# Mutating a minibinder against a DUF1579 protein

The target is a DUF1579 domain-containing protein from Alphaproteobacteria.

Target sequence: MTDRTFLQLNGSWNADPNDPAPEVREDGSKLSLQFGLNHSAYEATTDEKGLLAFGGCSEWRLGSTNDEGWYRGQCRYSGIAPAWGEFYEIVGADPLAHAPTDWKVTNRVDAGKRHFLFYLRDETFECFADEWAFSRQR

Starting binder: RSPLERDLESIVSYLLRDAPPEVARVVRAAEEKLVEDARAAGRGDPAALERIRNRLRELAAMPYYASDPEARRVIYEAIREAGEDPELRAALR

Modelled complex:
Amino acid sequence: MTDRTFLQLNGSWNADPNDPAPEVREDGSKLSLQFGLNHSAYEATTDEKGLLAFGGCSEWRLGSTNDEGWYRGQCRYSGIAPAWGEFYEIVGADPLAHAPTDWKVTNRVDAGKRHFLFYLRDETFECFADEWAFSRQR
Amino acid sequence: RSPLERDLESIVSYLLRDAPPEVARVVRAAEEKLVEDARAAGRGDPAALERIRNRLRELAAMPYYASDPEARRVIYEAIREAGEDPELRAALR
């Protein structure tokens, strides 16, 4: 049974649509995703970076997808997620949530985790975690 | 006038319908660059198509268009048409 929905979490910021250059760093169960901010359509300076911090992360992945493939229906949740290029929490029943085979495990405690998804230019970030926060790096 | 230039002008015309003045200003400035790059592509500039794709991605990422799935779909059709490698396009048939 599938009843998942996509809740968009980014409002006043987004990743650079052309060269976000994502970097993931692990620190125990804390996980961070650093990326270049969109400075042409959002308030950000040239070369400014954003950081998504995930607390209680049990697993994450940075899968190969690109925006063109997404619109061709070739990528994870293509045709189901409302749009490419946004940061989502996926809520509800999704029996295929863990289907990818390239998860990196950061903490083996995985009960009750929230599912996060960020479509970037050439990669799709996903993780399961307890909480998230966005900040800008100066 | 090339087919790419006509397609870009058509897309810009679509985006400008009902656009607020501040959005229209950005879109018209983008149109100038898109047309310039379409002409550069016709002259054989090897990077011109990538510049077109990147600018179209910037338009699709604008908050005004990000809330409009049809506008994003139209822009991404243009990105595919302008930037598809002939070999990749053949493989995706």

All structures here are computed models, and every binding outcome is predicted from them rather than measured.

## Mutant 1

How does Asp7Lys + Ala66Arg compare with the starting binder?

Result: The pair is predicted to be strongly beneficial and becomes the current lead. Ala66, in binder helix 4, only grazes target Glu86. Arginine forms a salt bridge there, touches target Gln8, and hydrogen-bonds to target Tyr42 and the Gly11 backbone. Binder Arg53 also gains a salt bridge to target Glu68. Position 7 makes no lasting contact either way, so Arg66 is the likelier contributor, though it is not tested alone.

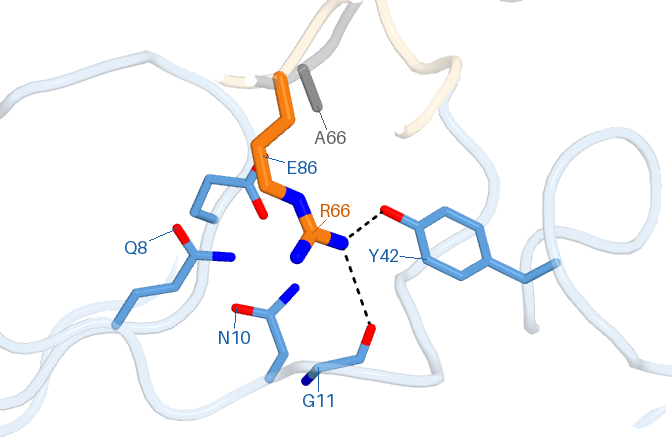
Ala66Arg, with the old side chain gray, the new one orange, and target Gln8, Asn10, Gly11, Tyr42 and Glu86 blue. Here and below, any dashes link polar atoms that lie close in one sampled model; the description keeps to bonds found in a majority of the models.

## Mutant 2

What does Glu58Ala + Arg80Asp do to the current lead?

Result: It is predicted to destabilize the complex greatly. In the lead, Glu58 brushes target Pro17, Asn18 and Ser40, while Arg80 brushes target Glu68 and Arg72. The mutant cannot be placed reliably, and these light contacts do not explain so large a loss.

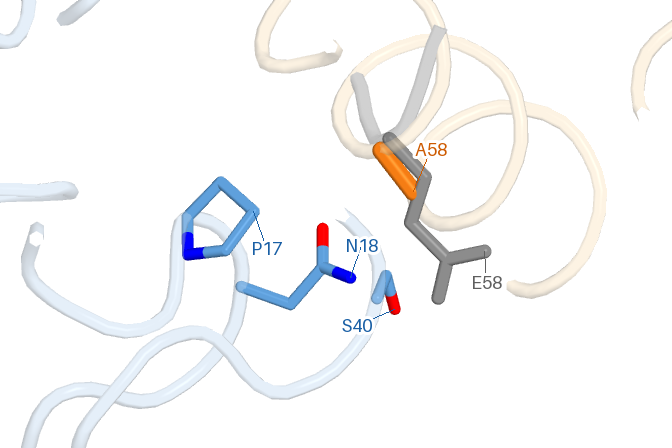
Glu58Ala near target Pro17, Asn18 and Ser40.

## Mutant 3

How does Arg80Ile fare?

Result: It is superior by the score and becomes the current lead. Isoleucine, in binder helix 5, rests against target Glu68 and Arg72, which arginine hardly touches. It probably suits the hydrocarbon stems of those side chains while removing a positive charge near target Arg72.

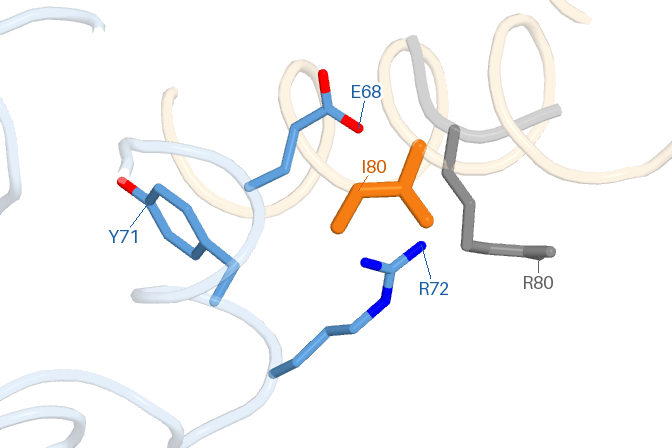
Arg80Ile beside target Glu68, Tyr71 and Arg72.

## Mutant 4

What is the effect of Arg57Tyr?

Result: The mutation is predicted to be strongly deleterious. Arg57, in binder helix 3, forms salt bridges with target Asp67 and Glu68 and lies against target Asn18 and Arg121. Neutral tyrosine cannot offset the acidic pair, which may be why no dependable binding arrangement emerges.

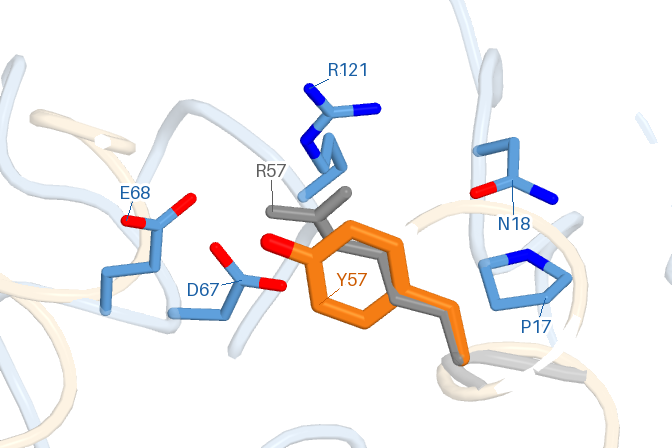
Arg57Tyr, overlaid on the lead's pose, with target Asn18, Asp67, Glu68 and Arg121.

## Mutant 5

What happens with Ala61Gly + Ile79Lys?

Result: This mutant is far inferior by the score. Glycine gives up alanine's contact with target Pro17 and may loosen helix 3. Lys79 replaces packing against target Glu68 with salt bridges to it and Asp67, while binder Arg57 loses its own bridge to Glu68. The two cations may compete, but the mutations' effects cannot be separated.

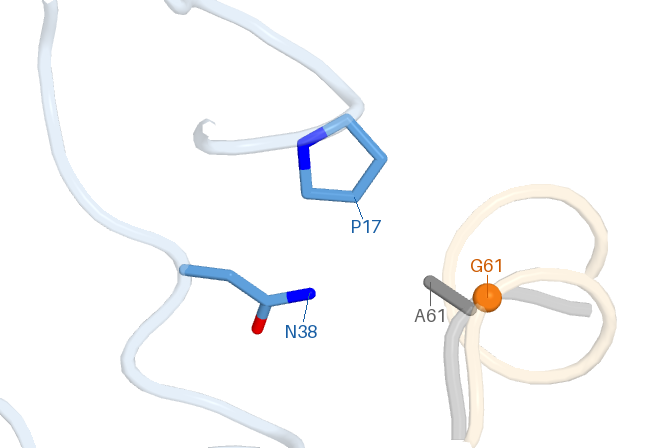
Ala61Gly near target Pro17 and Asn38.

## Mutant 6

How does Ile79Val + Ile80Arg compare with the current lead?

Result: Marked destabilization is predicted. Valine still reaches target Glu68, but Arg80 trades packing for likely repulsion from target Arg72, which loses its salt bridge to binder Glu84. This agrees with mutant 3, although the smaller valine may add to the cost.

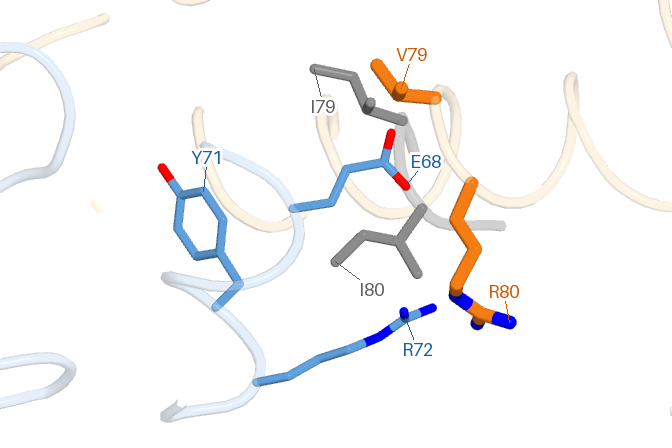
Ile79Val + Ile80Arg with target Glu68, Tyr71 and Arg72.

## Mutant 7

What follows from Pro69Glu + Gly83Phe?

Result: The pair is predicted to be highly deleterious. In the lead's helix 5, Pro69 skims target Pro82 and Gly83 has no consistent partner. The mutant's placement is uncertain, and the contacts offer no clear cause.

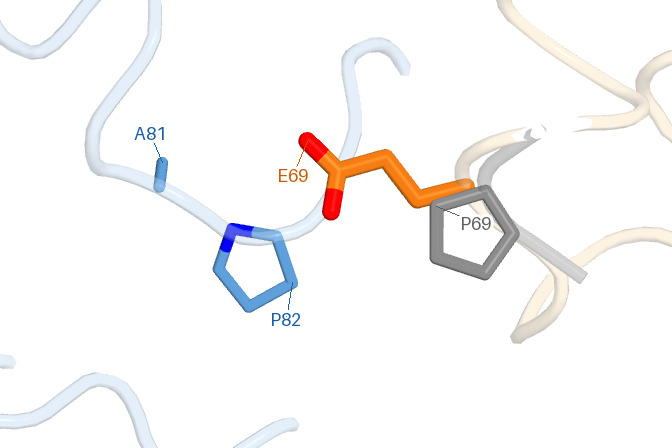
Pro69Glu, overlaid on the lead's pose, near target Ala81 and Pro82.

## Mutant 8

How does the complex respond to Arg72Trp + Tyr76Phe?

Result: The mutations are predicted to destabilize it. Binder Arg72 hydrogen-bonds to the target's Trp84 backbone and pairs with Glu86, whereas tryptophan lies against target Trp70 and Trp84. Phe76 keeps the ring packing but lacks the hydroxyl that bonds to target Asp67. The added nonpolar contact apparently fails to repay the lost interactions.

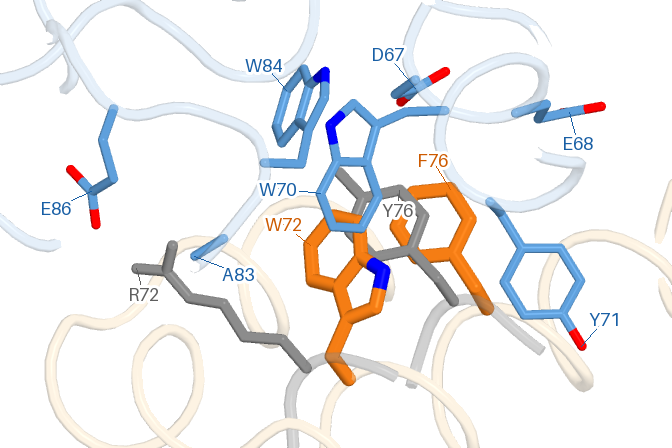
Arg72Trp + Tyr76Phe among target Asp67, Trp70, Tyr71, Trp84 and Glu86.

## Mutant 9

What does Arg53Asn do?

Result: By the score, it is inferior to the current lead. Arg53, in helix 3, forms a salt bridge with target Glu68, while the shorter, neutral asparagine finds no steady partner. That bridge seems to outweigh arginine's proximity to the target's positive Arg121.

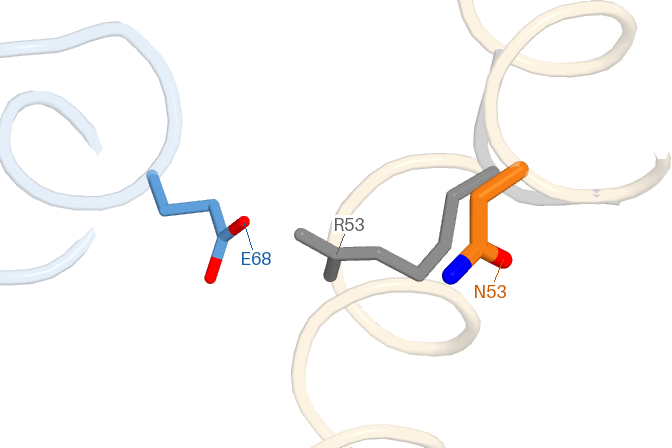
Arg53Asn near target Glu68.

## Mutant 10

Where does Arg57Glu + Tyr76His rank?

Result: It is far inferior by the score. The mutant yields no trustworthy model, but in the lead's geometry glutamate would face target Asp67 and Glu68, presumably turning attraction into repulsion. Histidine may also be too short to reproduce tyrosine's hydrogen bond to Asp67.

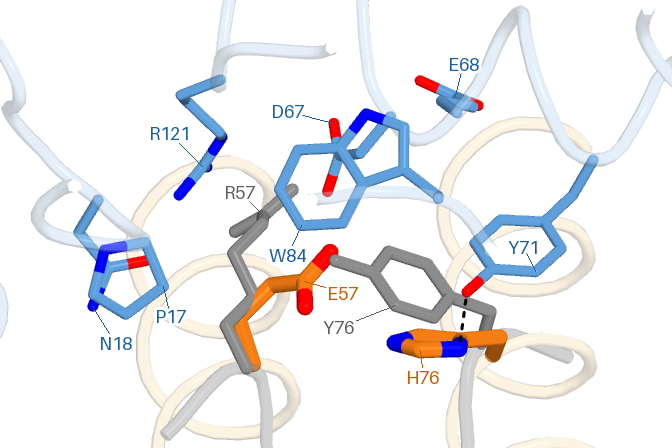
Arg57Glu + Tyr76His with target Asp67, Glu68, Tyr71 and Arg121.

## Mutant 11

What is predicted for Asn54Phe + Ile80Ala?

Result: A strongly deleterious effect is expected. Phe54 preserves asparagine's packing and backbone hydrogen bond with target Asn18, but Ala80 no longer reaches target Glu68 or Arg72. Binder Asp85 replaces Glu84 as the partner of target Arg72, and binder Leu88 and Leu92 make new contacts. This suggests a shifted fit, which either mutation could cause.

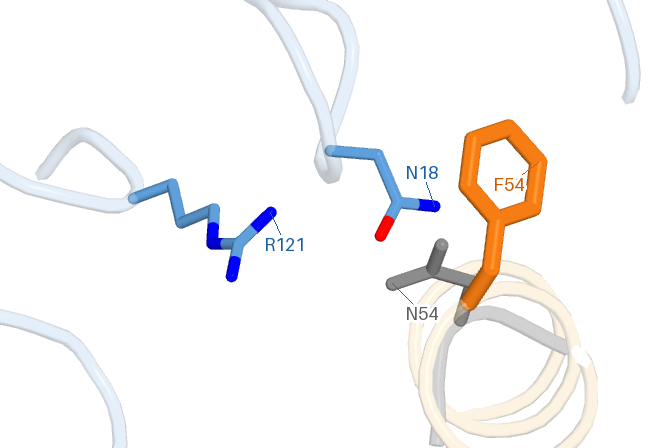
Asn54Phe beside target Asn18 and Arg121.

## Mutant 12

How does Arg57Lys + Tyr76Gly fare?

Result: The pair is predicted to destabilize the complex severely. With the binding geometry unresolved, any explanation is tentative. Lysine keeps the charge but lacks arginine's broad hydrogen-bonding group, while glycine removes the ring lying against target Asp67 and Tyr71 and may weaken helix 5.

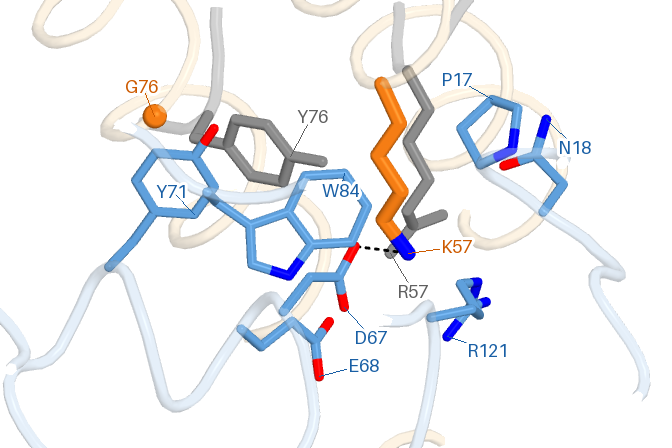
Arg57Lys + Tyr76Gly with target Asp67, Glu68, Tyr71 and Arg121.

## Mutant 13

What comes of Arg53Asn + Pro63His?

Result: The combination is predicted to be strongly deleterious. Asn53 again forfeits the bridge to target Glu68. Pro63, in helix 4, sits against target Ala41 and Tyr42, which histidine only grazes, and binder Arg66 loses its hydrogen bond to Tyr42. The drop exceeds that of mutant 9, suggesting that proline's compact fit matters too.

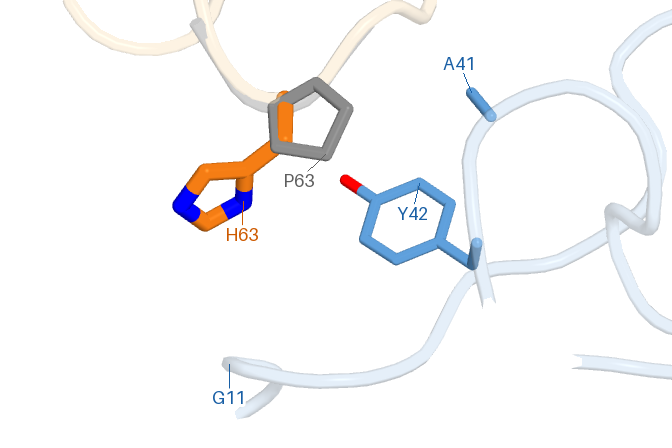
Pro63His near target Gly11, Ala41 and Tyr42.

## Mutant 14

What is the effect of Arg72Asp + Ala82Ile?

Result: The pair is predicted to stabilize the complex and becomes the current lead. Binder position 72 leaves target Trp84 and Glu86, instead touching and hydrogen-bonding to target Tyr71. Binder Arg66 gives up its hydrogen bonds to target Gly11 and Tyr42, settles against Ala83 and Trp84, and takes over the bond to the Trp84 backbone. Position 82 has no steady target contact, though an indirect contribution remains possible.

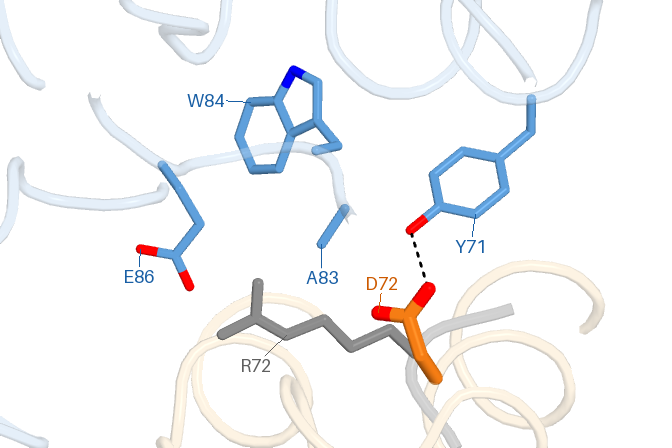
Arg72Asp with target Tyr71, Ala83, Trp84 and Glu86.

## Mutant 15

How does Asp72Met compare with the current lead?

Result: It is inferior by the score. Methionine loses the hydrogen bond to target Tyr71 and scarcely meets that residue. Binder Arg66 also shifts from target Ala83 and Trp84 toward Gly85 and Glu86. A short hydrogen-bond acceptor appears to suit position 72 better.

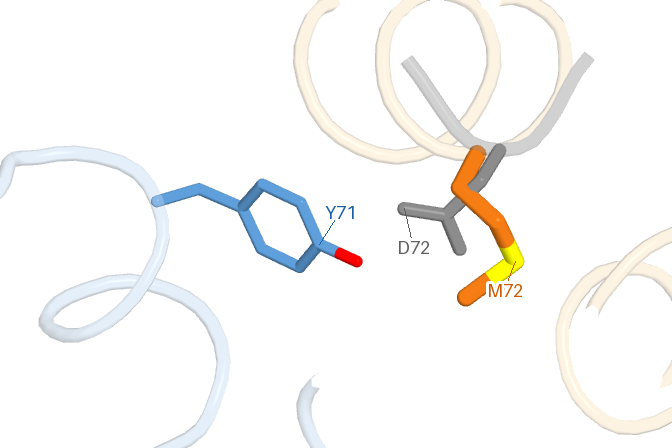
Asp72Met beside target Tyr71.

## Mutant 16

What does Arg57Tyr do in the lead that carries Asp72 and Ile82?

Result: As in mutant 4, it is predicted to be strongly deleterious. Here tyrosine contacts and hydrogen-bonds to target Asp67 and Arg121, but arginine's salt bridges are gone. Neutral hydrogen bonds seem a poor substitute for positive charge beside this acidic patch.

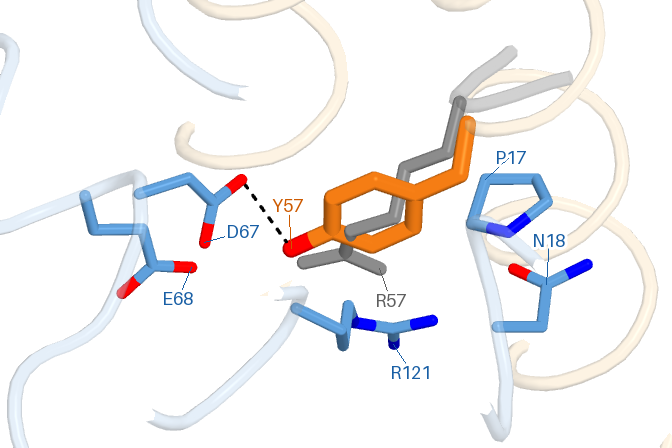
Arg57Tyr among target Asn18, Asp67, Glu68 and Arg121.

## Mutant 17

What happens with Tyr76Leu + Ile79Arg?

Result: A large destabilization is predicted. Leucine keeps contact with target Tyr71 but loses the hydrogen bond to Asp67. Arg79 bridges to target Asp67 and Glu68, while binder Arg57 loses its Glu68 bridge. This echoes the possible competition in mutant 5, although neither mutation is isolated.

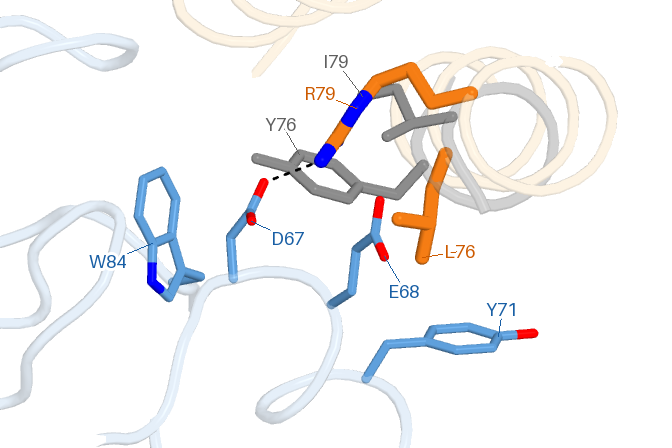
Tyr76Leu + Ile79Arg with target Asp67, Glu68, Tyr71 and Trp84.

## What this target wants from a binder

The best design is mutant 14, which carries Asp7Lys + Ala66Arg + Arg72Asp + Arg80Ile + Ala82Ile. It is far superior to the start by the score, and its interface is modeled with confidence.

Final binder: RSPLERKLESIVSYLLRDAPPEVARVVRAAEEKLVEDARAAGRGDPAALERIRNRLRELAAMPYYRSDPEADRVIYEAIIEIGEDPELRAALR

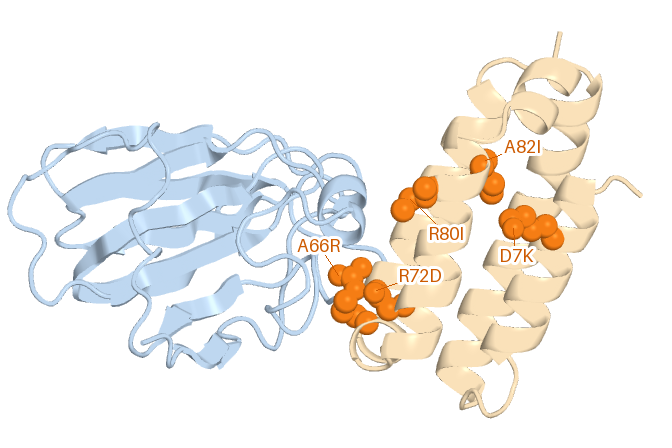
The final complex, with the target pale blue, the binder pale orange, and side chains that differ from the start as orange spheres.

On binder helix 3, the predictions favor Arg57 facing target Asp67 and Glu68, supported by Arg53. In the final model, binder Glu50 and Asn54 engage target Arg121, while Asn54 and the small Ala61 meet the target loop at Asn18 and Pro17. On helix 4, they favor compact Pro63 against target Tyr42 and a long Arg66 reaching the target's Trp84 loop.

On helix 5, they favor a short acceptor, Asp72, for target Tyr71, and Tyr76, with both ring and hydroxyl, for target Asp67. Nonpolar Ile79 and Ile80 cover target Glu68, and binder Glu84 pairs with target Arg72.

The predictions disfavor removing the charge at binder position 53 or 57, methionine at 72, and arginine at 80. A cation at 79, glycine at 61, histidine at 63 and replacements of Tyr76 also look unfavorable, though that evidence comes only from paired mutations.